# Substitutions in an antibody Fv against RaiA

The target is ribosome-associated translation inhibitor RaiA from an Acidobacteriota bacterium: MRLLLTGRQVEITSTLRRLVDARLAKLERRLGDALMSVQVVLSKEKNRFVAEIVTHARQDHILTGVGTAASWSASLTGAVKKVLQQAETVKGKWQQRKRSATSVRNLPPAVQVRAPRTRRRA

The starting Fv has these heavy and light chains: VH: QVQLQESGPGLVKPSETLSLTCAVSGYSISDFSALGWIRQPPGKGLEWIGSIYLLRFTNYNPSLKSRVTISVDTSKNQFSLKLSSVTAADTAVYYCAGREPGRELFDNWGQGTLVTVSS VL: QSVLTQPPSVSAAPGQKVTISCSGSSSNIGSNGVSWYQQLPGTAPKRLIYDNNRRESGIPDRFSGSKSGTSATLGITGLQTGDEADYYCGTYKADARTVFGGGTKLEIK

Predicted complex (target, then binder):
């Protein structure tokens, strides 16, 4: 997984990066090889910690979530939850696409091989 | 004090390309988490056209996707919309918009510009 | 289907209260925060509410928002003639697509 972590008036310490990595682990597990990259923007509003997650997934699907809470841990958990809720609908399309693109070596000759990027629809 | 302002031709011929630019002042477009375009046909509701996230990841309304391009020019603090092969159905007020980090949906809107598609 | 459904219009007298509903599905309102926009005649939309019930800075507390399941509601109390406008709900649909409701025209008698 490629991660870009940005702080907006927030210092990105090694401790905070490790916390981000730990909270993104659920996203990594649930999306698996469909997860291309993740961008995280951290900002702070007075008494609140804001985490925004933008996920780029297979077939150029974009999943986003914002979490706002009294701690980085809770804000990141909230943002991840919103991204995972979006992922549930898109996973059906990946499963559908995966079945359509099953490897020729494992199926009868009439089964279509999955094509990269050419399967994207407008 | 953030301001967004649409510009471009107010009249476009059918089959040609609608091209609009959004100029942003008081805030760097690189600091928005998303930039987008929304349109509103006269007397009708809002229709999202597309967004670009973090100046990189584009996502378009599926009904328009084959005809839409959103691009950015950070050196001019501007972003643009191109909509190809227009018809009368594309006549609308076009809004550019921005989302500051953590704001979920667009919280900064331009004033809108009417684009008429007519022969 | 996938479109957010709002009543086409509501009306009330000054000083009264109205609610505007926004019906969606588990893939949009059920999964994501809802925003509400006011569009005064001839102007761009202005956001009133985000994340279901958070007011934007400068928005009076007579504007309120709530969400239950796959439906969201904008409440306006103490109606004033300046509240006459079109109101739109908005949220994300699956795959980070922005969707808006069809809009509700508020008429002040």
């Amino acid at each position: 997984m490629r991660l870009l972590l940005t702080g907006r008036q927030v210092e990105i310490t090694s401790t905070l990066r490790r916390l981000v990595d730990a909270r993104l682990a659920k996203l990594e597990r649930r999306l698996g090889d469909a997860l291309m990259s993740v961008q995280v923007v951290l900002s702070k509003e007075k008494n609140r910690f804001v985490a925004e997650i933008v996920t780029h997934a297979r077939q150029d699907h974009i999943l986003t979530g914002v979490g706002t809470a009294a701690s980085w841990s809770a804000s990141l958990t909230g943002a991840v939850k919103k991204v995972l809720q979006q992922a549930e609908t898109v996973k059906g399309k990946w499963q559908q696409r995966k079945r359509s693109a099953t490897s020729v070596r494992n199926l009868p000759p009439a089964v279509q091989v999955r094509a990269p990027r050419t399967r994207r629809r407008a | 004090q953030v301001q967004l302002q649409e510009s471009g031709p107010g009249l476009v011929k059918p089959s040609e390309t609608l091209s609009l630019t959004c100029a942003v002042s008081g805030y760097s477009i690189s600091d928005f988490s998303a930039l987008g375009w929304i349109r509103q046909p006269p007397g009708k509701g809002l229709e999202w056209i597309g967004s670009i996230y973090l100046l990189r990841f584009t996502n378009y309304n599926p009904s328009l996707k084959s005809r839409v391009t959103i691009s950015v020019d950070t050196s001019k603090n501007q972003f643009s919309l191109k909509l190809s092969s227009v018809t009368a159905a594309d006549t609308a007020v076009y809004y550019c918009a921005g989302r500051e980090p953590g704001r979920e949906l667009f919280d900064n809107w331009g004033q809108g510009t009417l684009v008429t598609v007519s022969s | 289907q996938s479109v957010l459904t709002q009543p086409p219009s509501v009306s009330a007298a000054p000083g009264q209260k109205v609610t505007i509903s926004c019906s969606g599905s588990s893939s949009n309102i059920g999964s994501n925060g809802v925003s509400w926009y006011q569009q005064l005649p001839g102007t761009a939309p202005k956001r009133l509410i985000y994340d279901n019930n958070r007011r934007e800075s400068g928005i009076p507390d007579r504007f309120s928002g709530s969400k239950s399941g796959t439906s969201a509601t904008l409440g306006i109390t103490g109606l004033q003639t300046g509240d006459e406008a079109d109101y739109y709900c908005g949220t994300y649909k699956a795959d980070a697509r922005t969707v808006f409701g069809g809009g509700t025209k508020l008429e002040i008698k």

The target site spans strand residues R8, S37, Q39, V41, S43, E45, R48, V50, E52, V54, H56, I62, T64 and V66, and helix residues K82, Q85, Q86 and T89. Numbering is sequential along each chain. All structures and binding changes here are computed rather than measured. Each candidate modifies the baseline, the best design so far.

## Candidate 1

Problem. Heavy G102 in CDR-H3 hydrogen-bonds through its backbone to target E52. Light D95 in CDR-L3 hydrogen-bonds to target H61 and the I62 backbone. Would G to L at heavy position 102, with D to N at light position 95, likely compromise the hold?

Solution. Yes, the predicted hold loosens. Heavy L102 keeps the backbone bond and meets target V41, S43, V50 and A51, while light N95 loses the H61 bond. The Fv shifts, and heavy D31 loses its salt bridge to target R8. Neither substitution can be blamed separately.

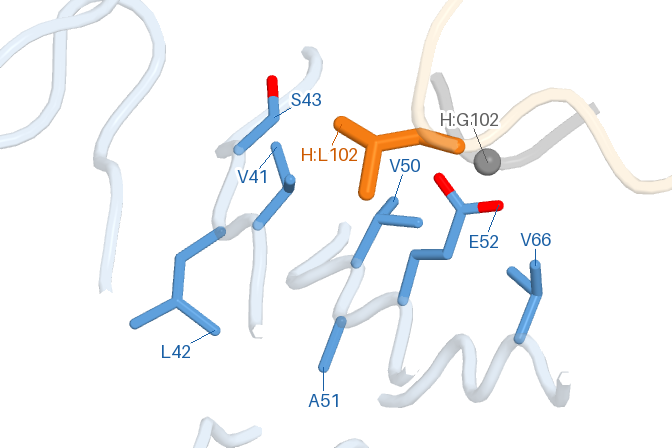
Heavy G to L at position 102 near target V41, V50 and E52, with the old residue gray, the new orange and the target blue. Dashes in these pictures mark polar contacts in a single prediction; some don't hold up in repeat predictions, and the text doesn't count them.

## Candidate 2

Problem. Heavy D31 in CDR-H1 forms a salt bridge with target R8, and heavy G102 bonds to target E52. Do D to E at position 31 and G to S at position 102 make a better or worse binder?

Solution. A far worse one, by prediction, with no reliable placement on the target. Even these modest changes may disturb the loop geometry, though their effects cannot be separated.

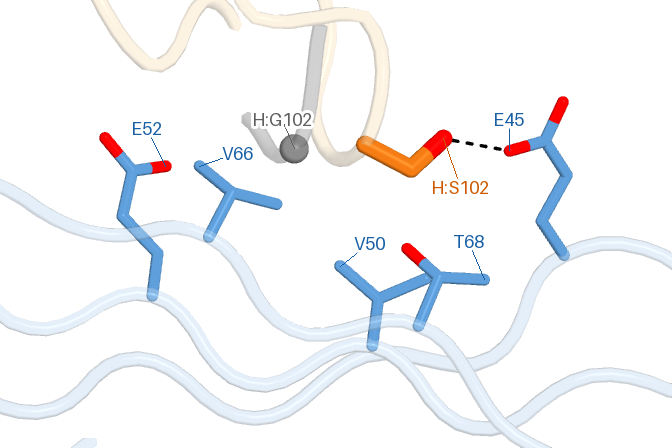
Heavy G to S at position 102 near target E45, V50 and E52.

## Candidate 3

Problem. Heavy R99 in CDR-H3 forms a salt bridge with target E52. Does R to P at position 99 leave the target bound more firmly?

Solution. No, predicted binding is much weaker, and the arrangement becomes uncertain. Proline removes the positive charge and restricts the backbone, either of which could be costly.

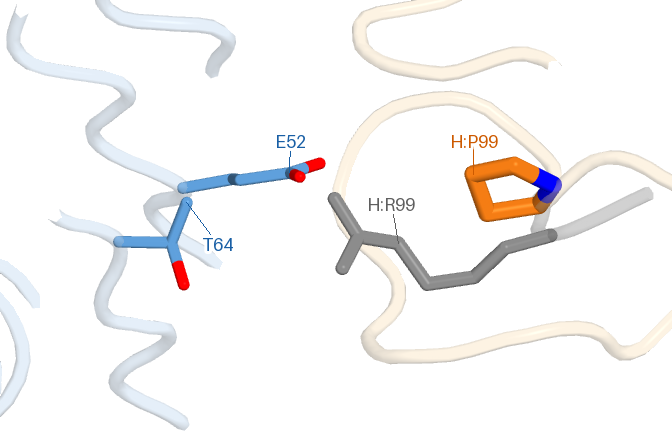
Heavy R to P at position 99 near target E52 and T64.

## Candidate 4

Problem. Heavy F57 in CDR-H2 rests against target Q39, H56 and I62. Should F to S at position 57 be avoided?

Solution. Yes, predicted binding drops sharply, and no convincing complex emerges. Small, polar serine probably cannot cover the strand surface as the aromatic ring does.

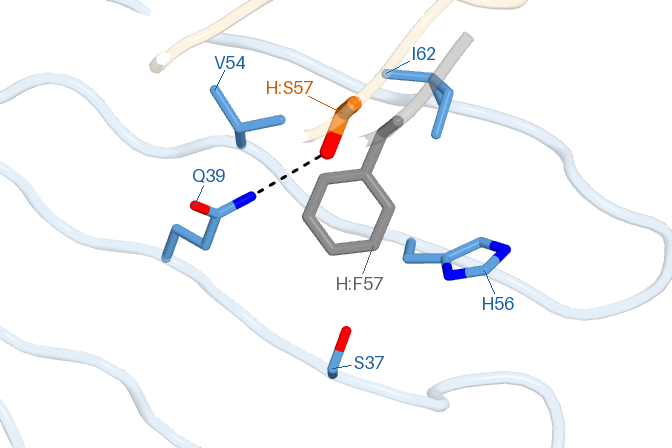
Heavy F to S at position 57 near target Q39, H56 and I62.

## Candidate 5

Problem. Heavy E104 in CDR-H3 touches target V66 and forms a salt bridge with target K82. How does E to G at position 104 change engagement?

Solution. It greatly weakens modelled engagement, leaving the binding mode unresolved. Glycine offers neither charge nor side-chain surface, and may also loosen the loop.

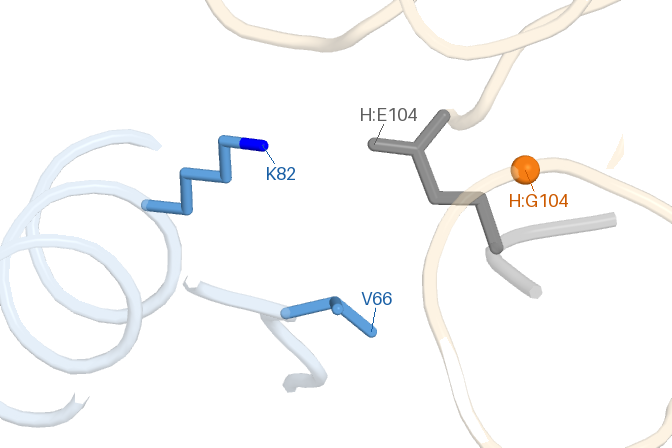
Heavy E to G at position 104, laid onto the earlier design's pose, near target V66 and K82.

## Candidate 6

Problem. Heavy S33 in CDR-H1 hydrogen-bonds to target E52. With S to H at position 33, would the Fv hold more firmly?

Solution. No, it is expected to hold less firmly. Heavy H33 lies against target V41 and E52 without the hydrogen bond, and the Fv moves. A rigid, polar ring may fit poorly beside the valine.

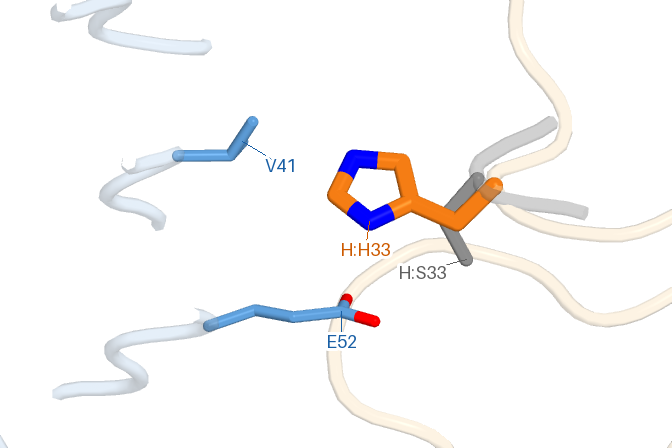
Heavy S to H at position 33 near target V41 and E52.

## Candidate 7

Problem. Light A94 in CDR-L3 sits against target helix residue T89. Would A to L at position 94 likely compromise the hold?

Solution. Yes, severely in the prediction, which cannot place the Fv dependably. The space beside the helix may be too tight for leucine.

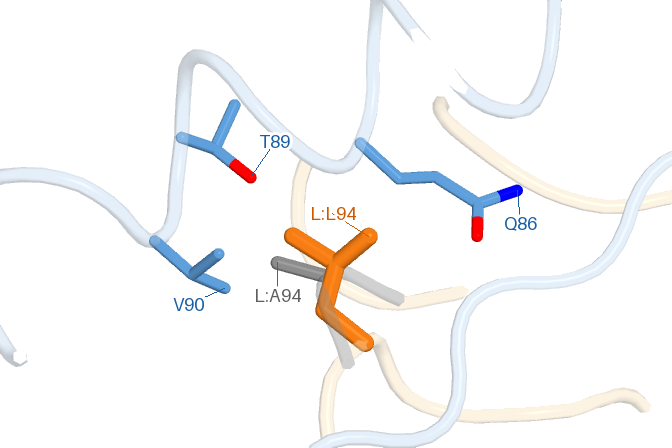
Light A to L at position 94 near target Q86, T89 and V90.

## Candidate 8

Problem. In CDR-H2, heavy R56 grazes target Q39 and heavy T58 grazes target I62. Do R to T at position 56 and T to L at position 58 make a better or worse binder?

Solution. A worse one, as computed. Heavy T56 hydrogen-bonds to Q39, while heavy L58 finds no lasting partner. The Fv shifts, bringing heavy F57 onto target V54 and light S27 onto target T89. These gains leave the decline unexplained.

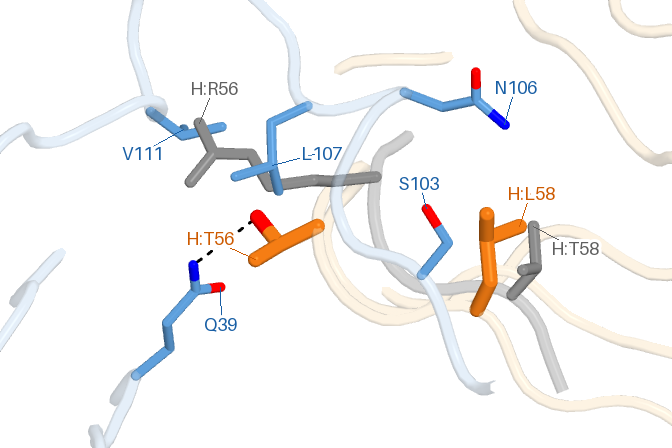
Heavy R to T at position 56 and T to L at position 58, with target Q39, N106 and L107.

## Candidate 9

Problem. Light A96 in CDR-L3 nestles against target I62, and their backbones hydrogen-bond. Does A to W at position 96 leave the target bound more firmly?

Solution. No, far less firmly by prediction, with no trustworthy bound structure. Backbone pairing needs a close approach, which bulky tryptophan probably obstructs.

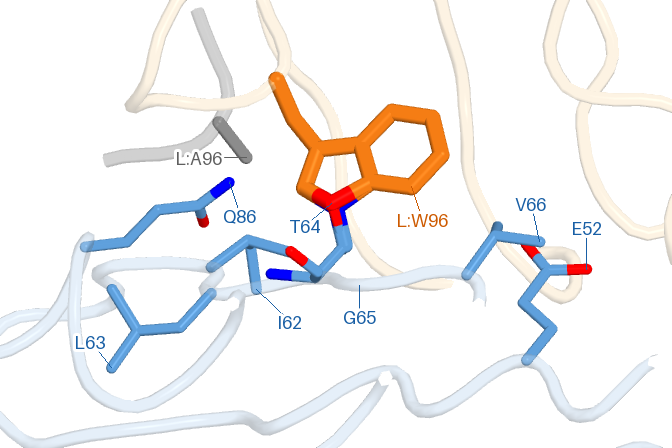
Light A to W at position 96 near target I62, L63 and T64.

## Candidate 10

Problem. Light D95 touches target H61 and hydrogen-bonds to it and to the I62 backbone. Should D to G at position 95 be avoided?

Solution. Yes, expected binding falls steeply, and the Fv's position is unclear. Removing the side chain may both weaken the link to I62 and make CDR-L3 too flexible.

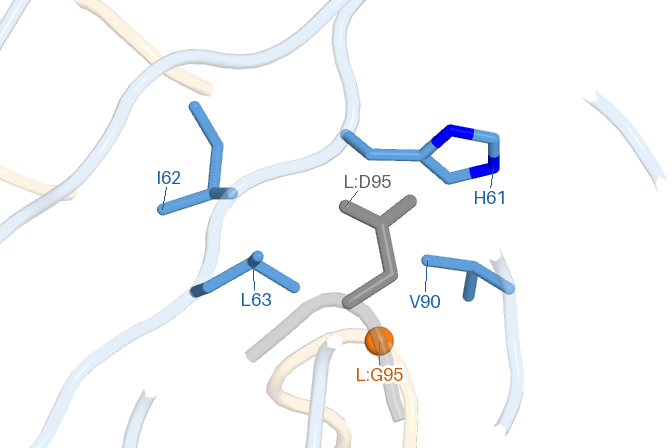
Light D to G at position 95 near target H61 and I62.

## Candidate 11

Problem. Heavy S33 hydrogen-bonds to target E52, while light Y92 in CDR-L3 only brushes target T64 and Q86. How do S to M at heavy position 33 and Y to L at light position 92 change engagement?

Solution. They greatly strengthen predicted engagement, and this becomes the baseline. Heavy M33 presses against target V41 and E52, and light L92 skims T64. The Fv shifts, and heavy E104 leaves target V66. Flexible, nonpolar methionine may suit this spot better than histidine, which reaches the same residues, but the gain belongs to the pair.

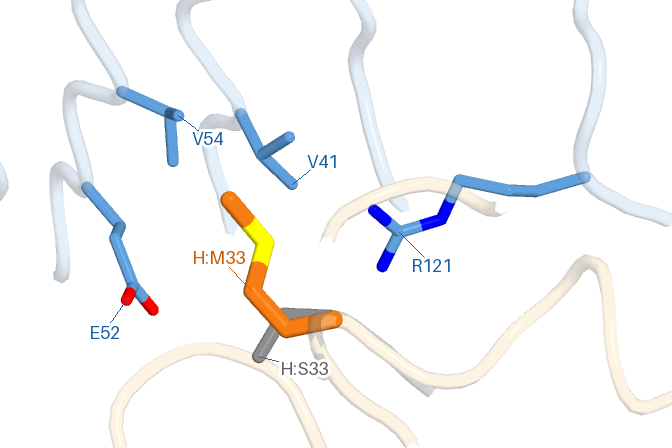
Heavy S to M at position 33 near target V41, E52 and V54.

## Candidate 12

Problem. Light L92 has only slight contact with target T64. With L to T at position 92, would the Fv hold more firmly?

Solution. Yes, the modelled hold is firmer, and threonine is carried forward. Light T92 just reaches target Q86, while light D95 lets go of target H61 and heavy N59 of target I62. The contacts do not explain the gain; a smaller residue may help the loop settle.

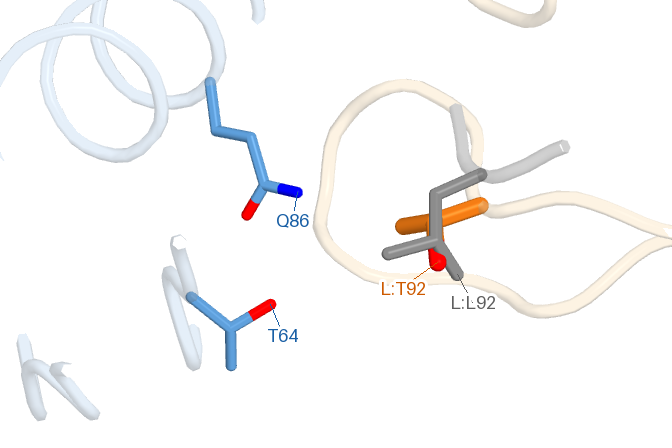
Light L to T at position 92 near target T64 and Q86.

## Candidate 13

Problem. In the baseline, heavy P101 in CDR-H3 lies against target V41. Would P to V at position 101 likely compromise the hold?

Solution. No, the predicted hold tightens, giving a new baseline. Heavy V101 still meets V41. Heavy N59 regains target I62 and bonds to its backbone, and heavy F57 reaches target V54 as heavy M33 and L54 leave it. Light Y50 loses a hydrogen bond to target E45. Valine may free the backbone while preserving the nonpolar contact.

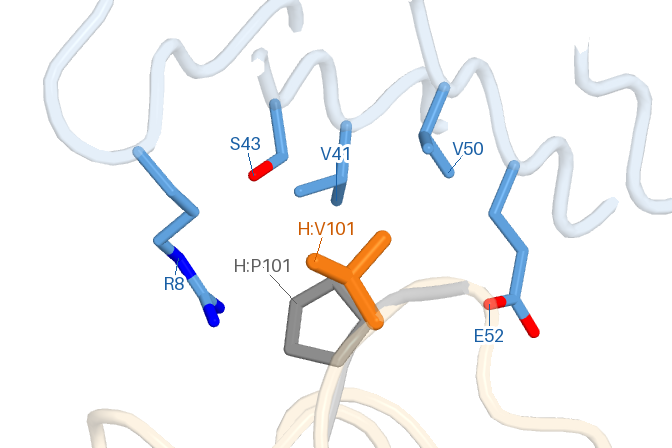
Heavy P to V at position 101 near target R8, V41 and S43.

## Candidate 14

Problem. Heavy G102 still bonds through its backbone to target E52. Does G to R at position 102 make a better or worse binder?

Solution. A far worse one, by prediction, so the baseline stands. Heavy R102 gains a salt bridge to target E45 but loses the E52 bond. The Fv shifts: heavy Y53 and F57 leave target V54, and heavy N59 loses its I62 bond, although heavy L54 regains V54 and light D95 regains target H61. Every candidate replacing this glycine fares worse, suggesting the loop needs its small size or backbone freedom.

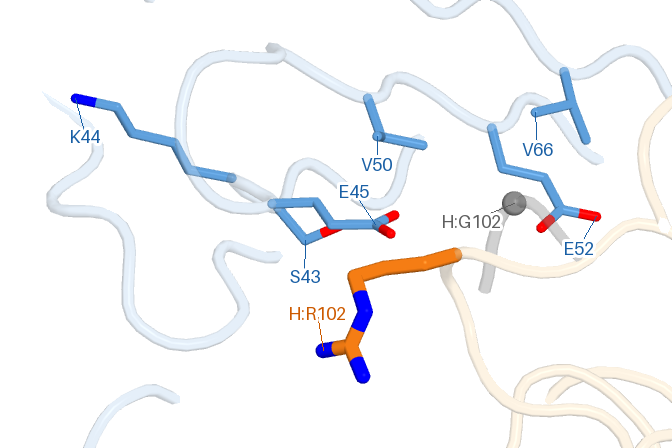
Heavy G to R at position 102 near target E45, V50 and E52.

## What this target wants

The best design is candidate 13, carrying heavy M33, heavy V101 and light T92: VH: QVQLQESGPGLVKPSETLSLTCAVSGYSISDFMALGWIRQPPGKGLEWIGSIYLLRFTNYNPSLKSRVTISVDTSKNQFSLKLSSVTAADTAVYYCAGREVGRELFDNWGQGTLVTVSS VL: QSVLTQPPSVSAAPGQKVTISCSGSSSNIGSNGVSWYQQLPGTAPKRLIYDNNRRESGIPDRFSGSKSGTSATLGITGLQTGDEADYYCGTTKADARTVFGGGTKLEIK

Its interface is modelled with confidence, and its predicted binding is far better than the starting design's.

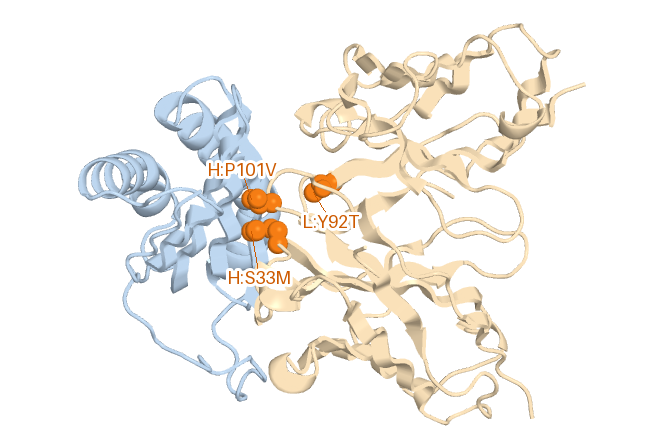
The final complex, with the target pale blue, the Fv pale orange and side chains differing from the start as orange spheres.

The predictions favor nonpolar cover across the target's strands: aromatic heavy F57 over Q39, V54, H56 and I62, and heavy M33 and V101 against V41, though methionine is never tested alone. At target E52, they favor positively charged heavy R99 and the backbone of heavy G102. Heavy E104, which ends up against target V66, is worth keeping.

In the light chain, they favor threonine at 92, alanine at 94 and 96, and aspartate over glycine at 95. They disfavor bulk at heavy 102 or light 94 and 96, histidine at heavy 33, and stripping the side chains from heavy 57, 99 or 104. An added hydrogen bond or salt bridge does not ensure better predicted binding when the rest of the interface moves.